# Engineering a minibinder against a UspA-like protein

The target is the universal stress protein UspA-like protein.

Target sequence: MPTVLLAIDDDESHVERQIETIAGLPFSGEALTVTILHVFSENPSGASVNQLKTARLARDRLEEAGLETTFAERSGDPAAEVLEHAKDEAVELICVAGRKRSPTGKALFGSVTQDVILNAECPVLVAGDLETEFET

Starting minibinder sequence: MKLTTEEAEEALAEVLEEAVEELREGGGFEEVANKLFKRRREIAKRLEDEEDKEEILIEFHMEAWQAILEALAER

All structures and binding outcomes here are computed predictions, and none has been measured in an experiment.

## The helix faces around target Pro123 and Leu130

Variant 1 changes glutamine 66 to leucine in the binder's third helix and ranks about the same as the starting design. Gln66 only grazes target Leu130, and leucine finds no lasting partner, so this position seems to contribute little. A salt bridge appears elsewhere, between binder Arg41 and target Glu121, without evident benefit. The starting design remains the current lead.

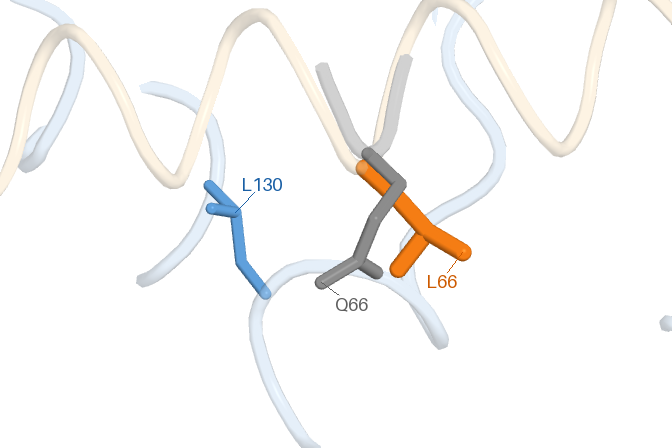
Glutamine 66 to leucine beside target Leu130, with the old side chain gray, the new one orange and the target's residues blue. Throughout, dashed lines are the polar contacts of just the one model drawn; the text counts only contacts that most of the models share.

Variant 2 combines phenylalanine 37 to serine with histidine 61 to tyrosine and is far less likely to bind, by the model. In the current lead, Phe37 of helix 2 rests on target Pro123, while His61 of helix 3 meets target Ile117 and Val124 and hydrogen-bonds to the latter's backbone. The variant cannot be placed reliably on the target. Lost nonpolar surface at 37 or crowding at 61 could be responsible, but the two cannot be separated.

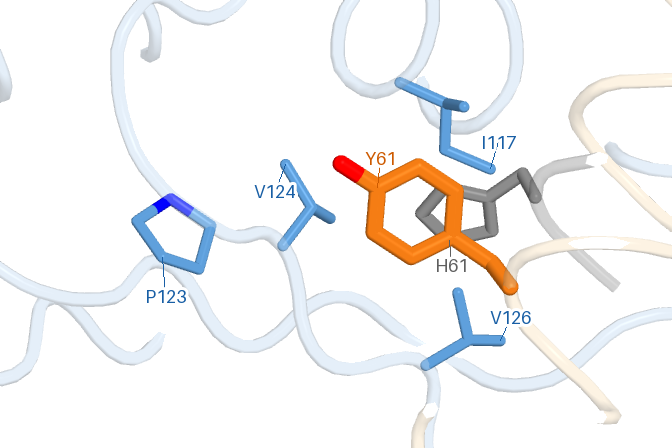
Histidine 61 to tyrosine, with target Ile117, Pro123, Val124 and Val126.

Variant 3, asparagine 34 to leucine in helix 2, is predicted to be tolerated but brings no gain. Asn34 lies against target Pro123, whereas leucine leans on neighboring Cys122 in the same loop. One contact apparently substitutes for the other, and the swap is not kept.

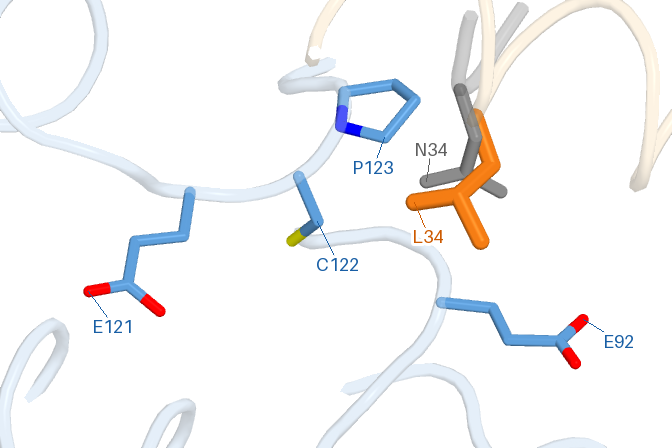
Asparagine 34 to leucine near target Glu92, Glu121, Cys122 and Pro123.

Variant 4 changes leucine 69 to proline, late in helix 3, and the ranking hardly moves. Leu69 sits against target Leu130, while proline only brushes Leu130, Thr132 and Phe134. Binder Trp65 loses its packing with target Leu93 and Val124, and binder Phe37 gains target Cys122. Proline usually disturbs helices, and these contacts do not explain why it costs so little. The current lead stands.

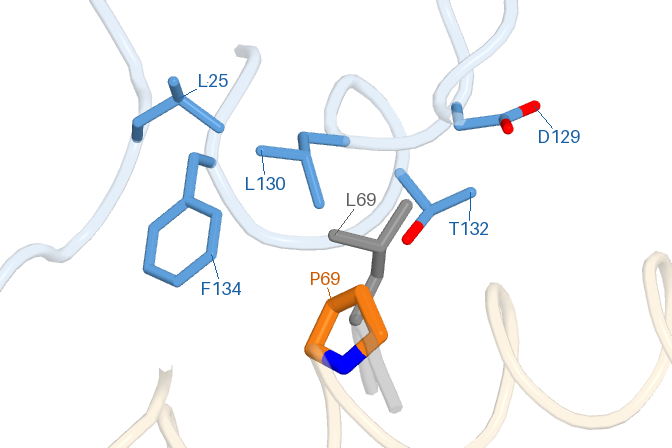
Leucine 69 to proline among target Leu25, Leu130, Thr132 and Phe134.

Variant 5 pairs alanine 33 to lysine with methionine 62 to phenylalanine and ranks worse. Ala33 of helix 2 just reaches target Pro123, and Met62 of helix 3 lies on target loop residues Ala107 and Phe109. No trustworthy arrangement emerges for the new complex. A long, charged lysine may not fit where alanine does, or a rigid ring may suit the loop less than flexible methionine.

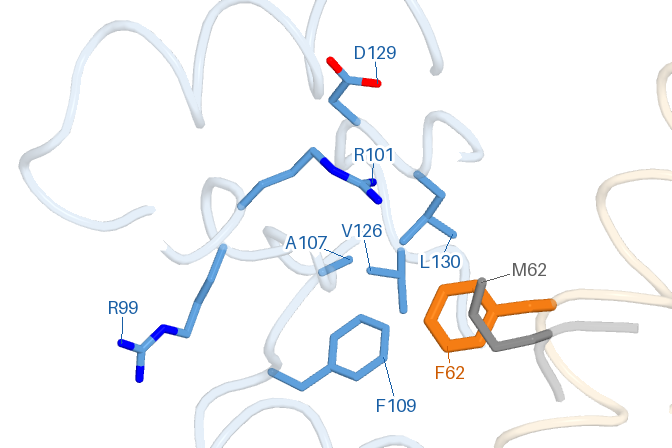
Methionine 62 to phenylalanine, with target Arg101, Ala107, Phe109 and Val126.

## The target stretch from Ile117 to Val124

Variant 6 changes asparagine 34 to glycine and phenylalanine 37 to histidine, and is expected to be a stronger binder. Gly34 gives up most of the contact with target Pro123. His37 keeps its own contact with that proline, adds target Glu121 and Cys122, and hydrogen-bonds to the backbone of Ala120 and Cys122.

Histidine offers a flat ring, as phenylalanine does, but its nitrogens can also pair with a loop's exposed peptide groups. This is a plausible source of the gain, although neither swap is tested alone. Both enter the current lead.

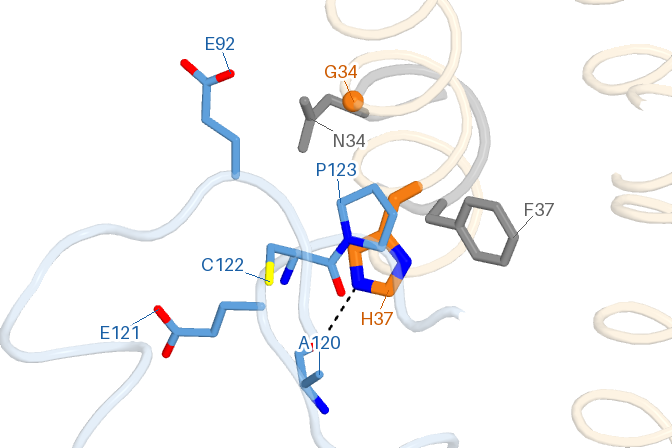
Phenylalanine 37 to histidine and asparagine 34 to glycine, with target Glu92 and Ala120 through Pro123.

Variant 7, arginine 41 to tryptophan with leucine 69 to isoleucine, is predicted to weaken binding. Arg41 of helix 2 lies against the oppositely charged target Glu121, while tryptophan contacts Leu118 instead. Ile69 fails to hold the contact that leucine makes with target Leu130. Either loss could matter, and a hydrogen bond regained between binder His61 and the backbone of target Val124 does not rescue the pair.

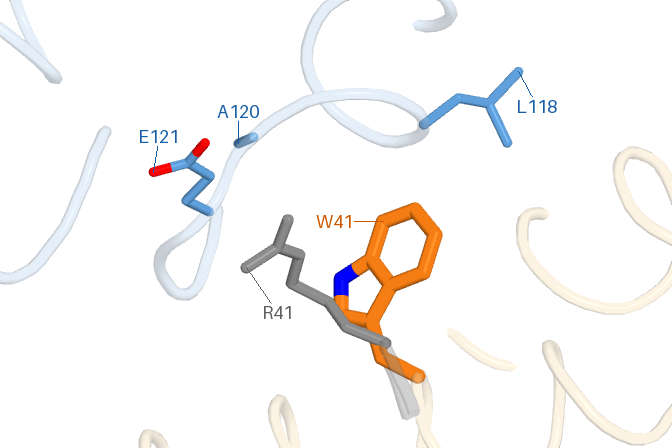
Arginine 41 to tryptophan beside target Leu118, Ala120 and Glu121.

Variant 8 introduces glycine 34 to lysine and histidine 61 to asparagine, and ranks level with the current lead. In that lead, His61 touches target Phe109 and Ile117 and hydrogen-bonds to Asp129. The smaller asparagine keeps Ile117 and bonds to the Val124 backbone instead.

Salt bridges form from binder Lys34 to target Glu92 and from binder Glu55 to target Lys106, while binder Ala33 and Met62 gain packing with target Pro123 and Val126, respectively. Exposed charge pairs often repay little more than the cost of shedding water, which may explain the lack of progress. Neither swap is retained.

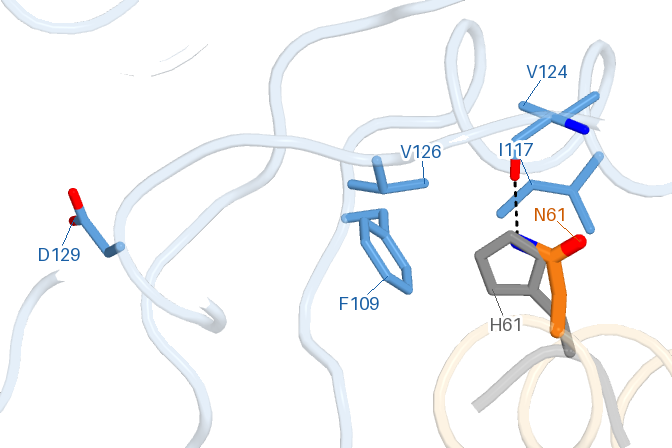
Histidine 61 to asparagine, with target Phe109, Ile117, Val124, Val126 and Asp129.

Variant 9 couples glutamate 54 to aspartate with histidine 61 to asparagine, leaving predicted binding essentially unchanged. The shorter acid in helix 3 still reaches target Leu118, and Asn61 again meets Ile117 and the Val124 backbone. Binder Met62 gains target Asp129, while binder Ile58 loses target Ile117. Position 61 seems to accept either polar residue, and the current lead stays as it is.

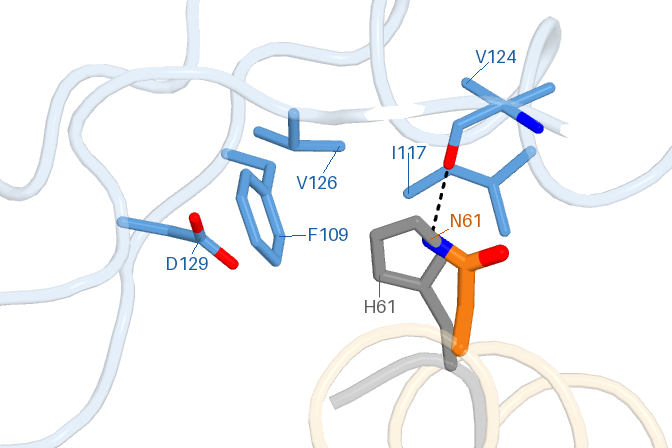
Histidine 61 to asparagine in variant 9, near target Phe109, Ile117, Val124 and Asp129.

## The target surface near Leu25 and Phe27

Variant 10 changes glutamate 30 to leucine in helix 2 and is predicted to strengthen binding. Glu30 lies on target Phe27 and hydrogen-bonds to the Ser28 backbone. Leucine forfeits that bond but spans Phe27 and the target strand residue Leu93, and binder Ala33 settles against target Pro123. Covering this greasy patch with a hydrocarbon side chain appears to be worth more than the polar bond. Leu30 joins the current lead.

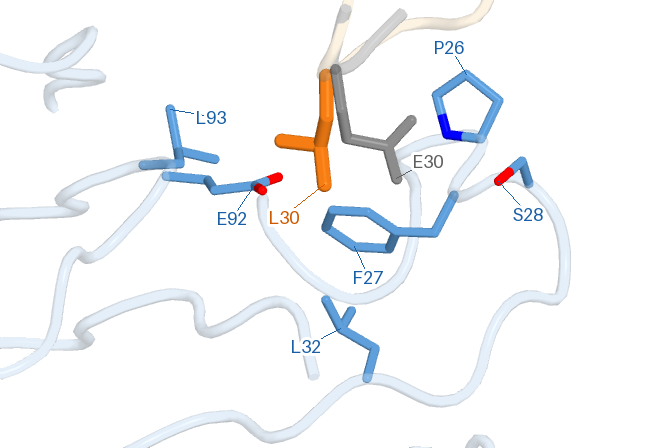
Glutamate 30 to leucine, with target Phe27, Ser28, Glu92 and Leu93.

Variant 11, phenylalanine 29 to leucine with leucine 30 to serine, ranks worse. Leu29 touches the same target loop residues as Phe29, namely Leu25, Pro26 and Phe27, though with a smaller side chain. Ser30 keeps target Phe27 but exchanges Leu93 for a hydrogen bond to Glu92. Reduced nonpolar coverage is a likely cause, and either swap may contribute.

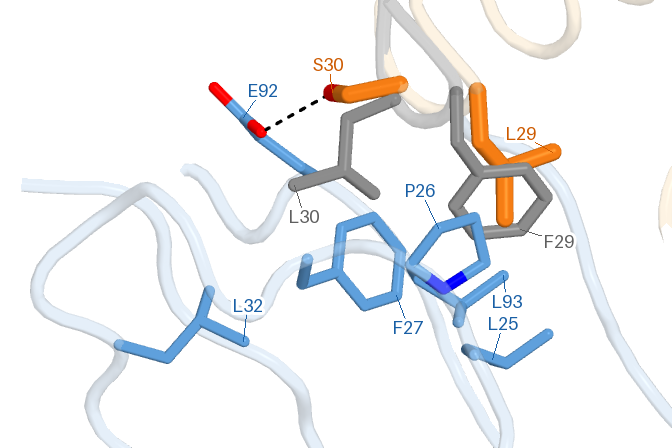
Phenylalanine 29 to leucine and leucine 30 to serine, with target Leu25, Pro26, Phe27, Glu92 and Leu93.

Variant 12 combines arginine 40 to tyrosine with leucine 69 to aspartate and is predicted to be severely damaging. Arg40 of helix 2 hydrogen-bonds to the backbone of target Ile117, a residue that tyrosine merely skims. Asp69 loses target Leu130 and puts a charge near nonpolar surface. Binder His61 also loses its bond to target Asp129, while binder Arg41 gains one to the Ala120 backbone. Both swaps remove an interaction, so their shares of the loss are unknown.

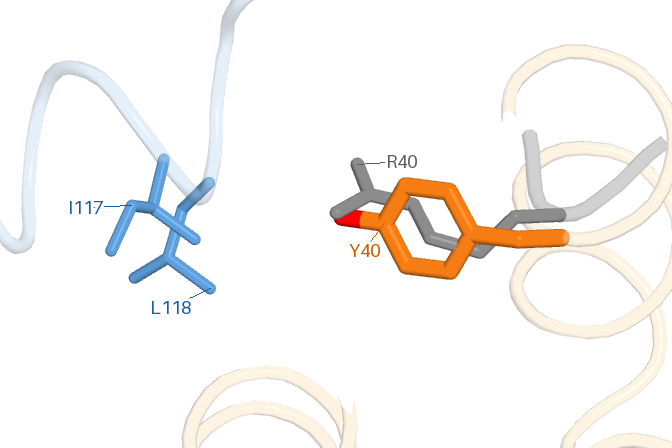
Arginine 40 to tyrosine beside target Ile117 and Leu118.

Variant 13 changes leucine 69 to tryptophan and is more likely to bind, by the model. In place of target Leu130, the broad indole ring reaches Thr21 in a helix, Leu25 in a loop and Leu125 in a strand. The gain comes even though binder His61 loses its bond to target Asp129.

Proline's earlier neutrality suggests that leucine contributes little here, whereas tryptophan seems large enough to cover a more rewarding patch. A position that tolerates substitution can thus still have room to improve. Trp69 is carried forward.

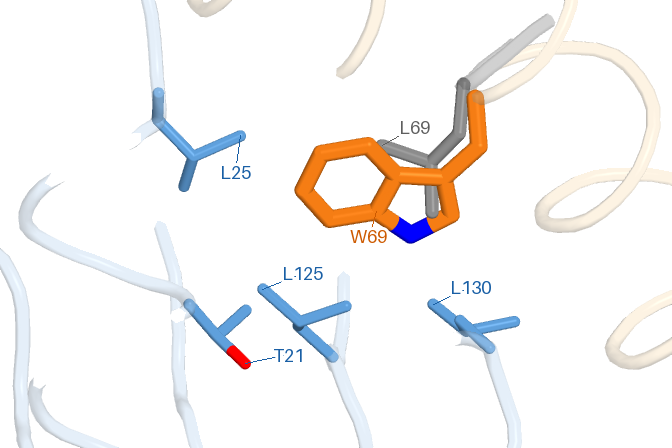
Leucine 69 to tryptophan among target Thr21, Leu25, Leu125 and Leu130.

## The contacts at target Leu118 and Leu93

Variant 14, leucine 57 to histidine in helix 3, ranks far worse than the current lead. Both side chains contact Leu118 on a target helix, but polar histidine is probably a poorer partner for it. In addition, binder Arg40 loses its bond to the backbone of target Ile117 as binder Arg41 gains one to that of Ala120. The same exchange accompanies variant 12, suggesting that the Arg40 bond is hard to replace.

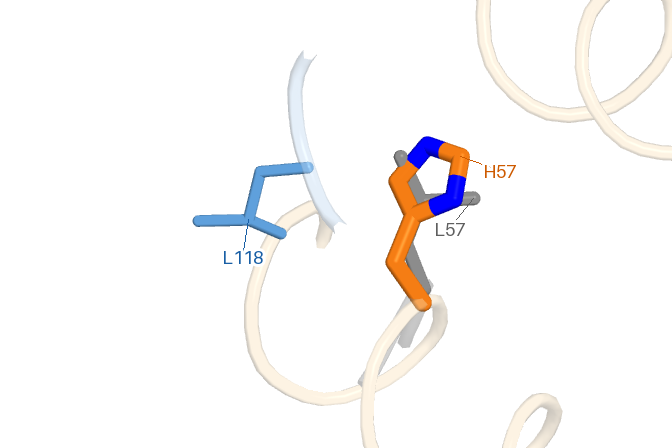
Leucine 57 to histidine beside target Leu118.

Variant 15 joins leucine 57 to histidine with methionine 62 to glutamine and is expected to be a much weaker binder than the current lead. His57 still meets target Leu118, and the exchange of arginine bonds recurs. Gln62 keeps target Ala107 but trades Phe109 for Lys106, while binder His61 recovers its bond to target Asp129. Since His57 alone produces a large drop, little can be concluded about glutamine except that it offers no rescue.

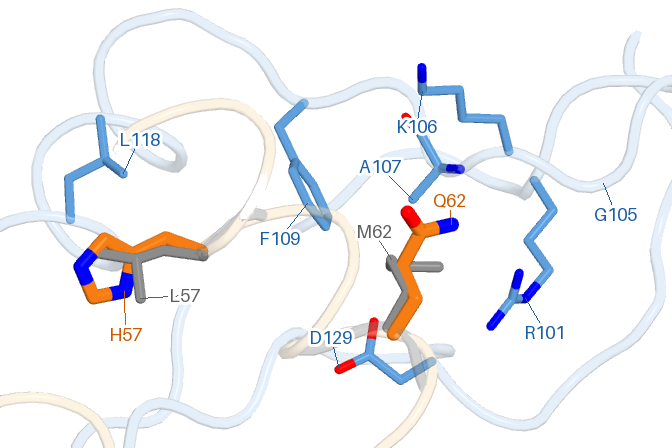
Methionine 62 to glutamine and leucine 57 to histidine, with target Lys106, Ala107, Phe109 and Leu118.

Variant 16 changes leucine 30 to valine and is predicted to weaken binding. Valine retains target Phe27 but meets charged Glu92 instead of Leu93, and binder Trp69 loses target Thr21. Nonpolar character alone seems insufficient at position 30, where glutamate, serine and valine all miss the Leu93 contact that leucine makes. The current lead keeps Leu30.

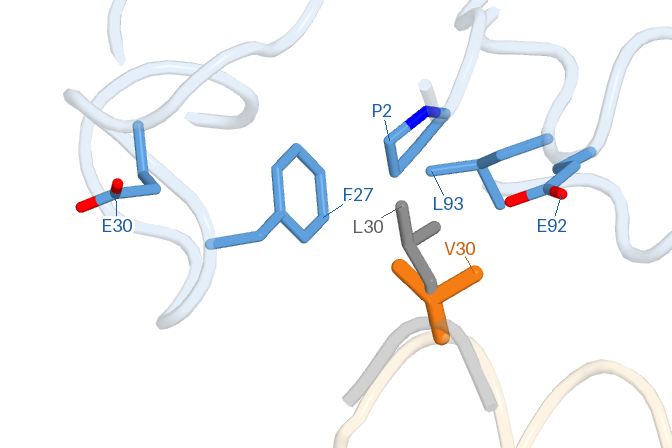
Leucine 30 to valine, with target Pro2, Phe27, Glu92 and Leu93.

## The interface as a whole

The best design is variant 13, which ranks far better than the start and has a confidently predicted interface. It carries glutamate 30 to leucine, asparagine 34 to glycine, phenylalanine 37 to histidine and leucine 69 to tryptophan.

Final minibinder sequence: MKLTTEEAEEALAEVLEEAVEELREGGGFLEVAGKLHKRRREIAKRLEDEEDKEEILIEFHMEAWQAIWEALAER

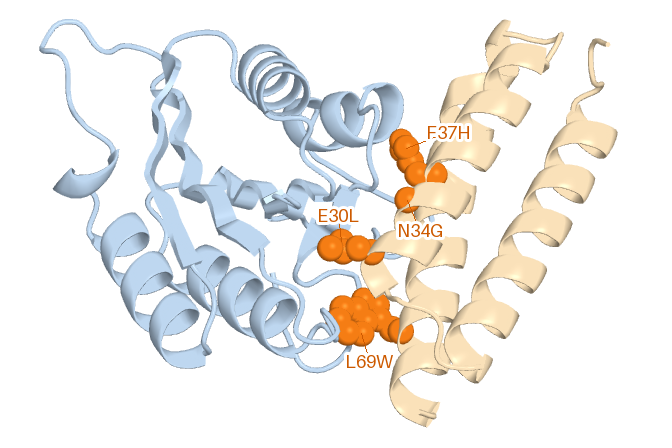
The final complex, with the target pale blue, the binder pale orange and the side chains that differ from the start as orange spheres.

The predictions favor a largely nonpolar face spread over binder helices 2 and 3. Binder Phe29, Leu30 and Leu72 cover the target loop from Leu25 to Phe27, with Leu30 also reaching target Leu93. Large aromatic rings at 65 and 69 lie on the target's strands. Binder Leu57 and Ile58 meet target Leu118, and flexible Met62 rests on target Ala107 and Phe109.

The favored polar contacts go to the target's backbone: binder His37 to Ala120 and Cys122, Arg40 to Ile117, and Trp65 to Val124. Binder positions 34 and 66 appear permissive, and 61 accepts histidine or asparagine. The clearest things to avoid are histidine at 57 and a shorter side chain at 30. With less certainty, because they appear only in paired swaps, the predictions also disfavor serine at 37, tyrosine at 61, lysine at 33, phenylalanine at 62, aspartate at 69 and aromatic replacements for Arg40 or Arg41.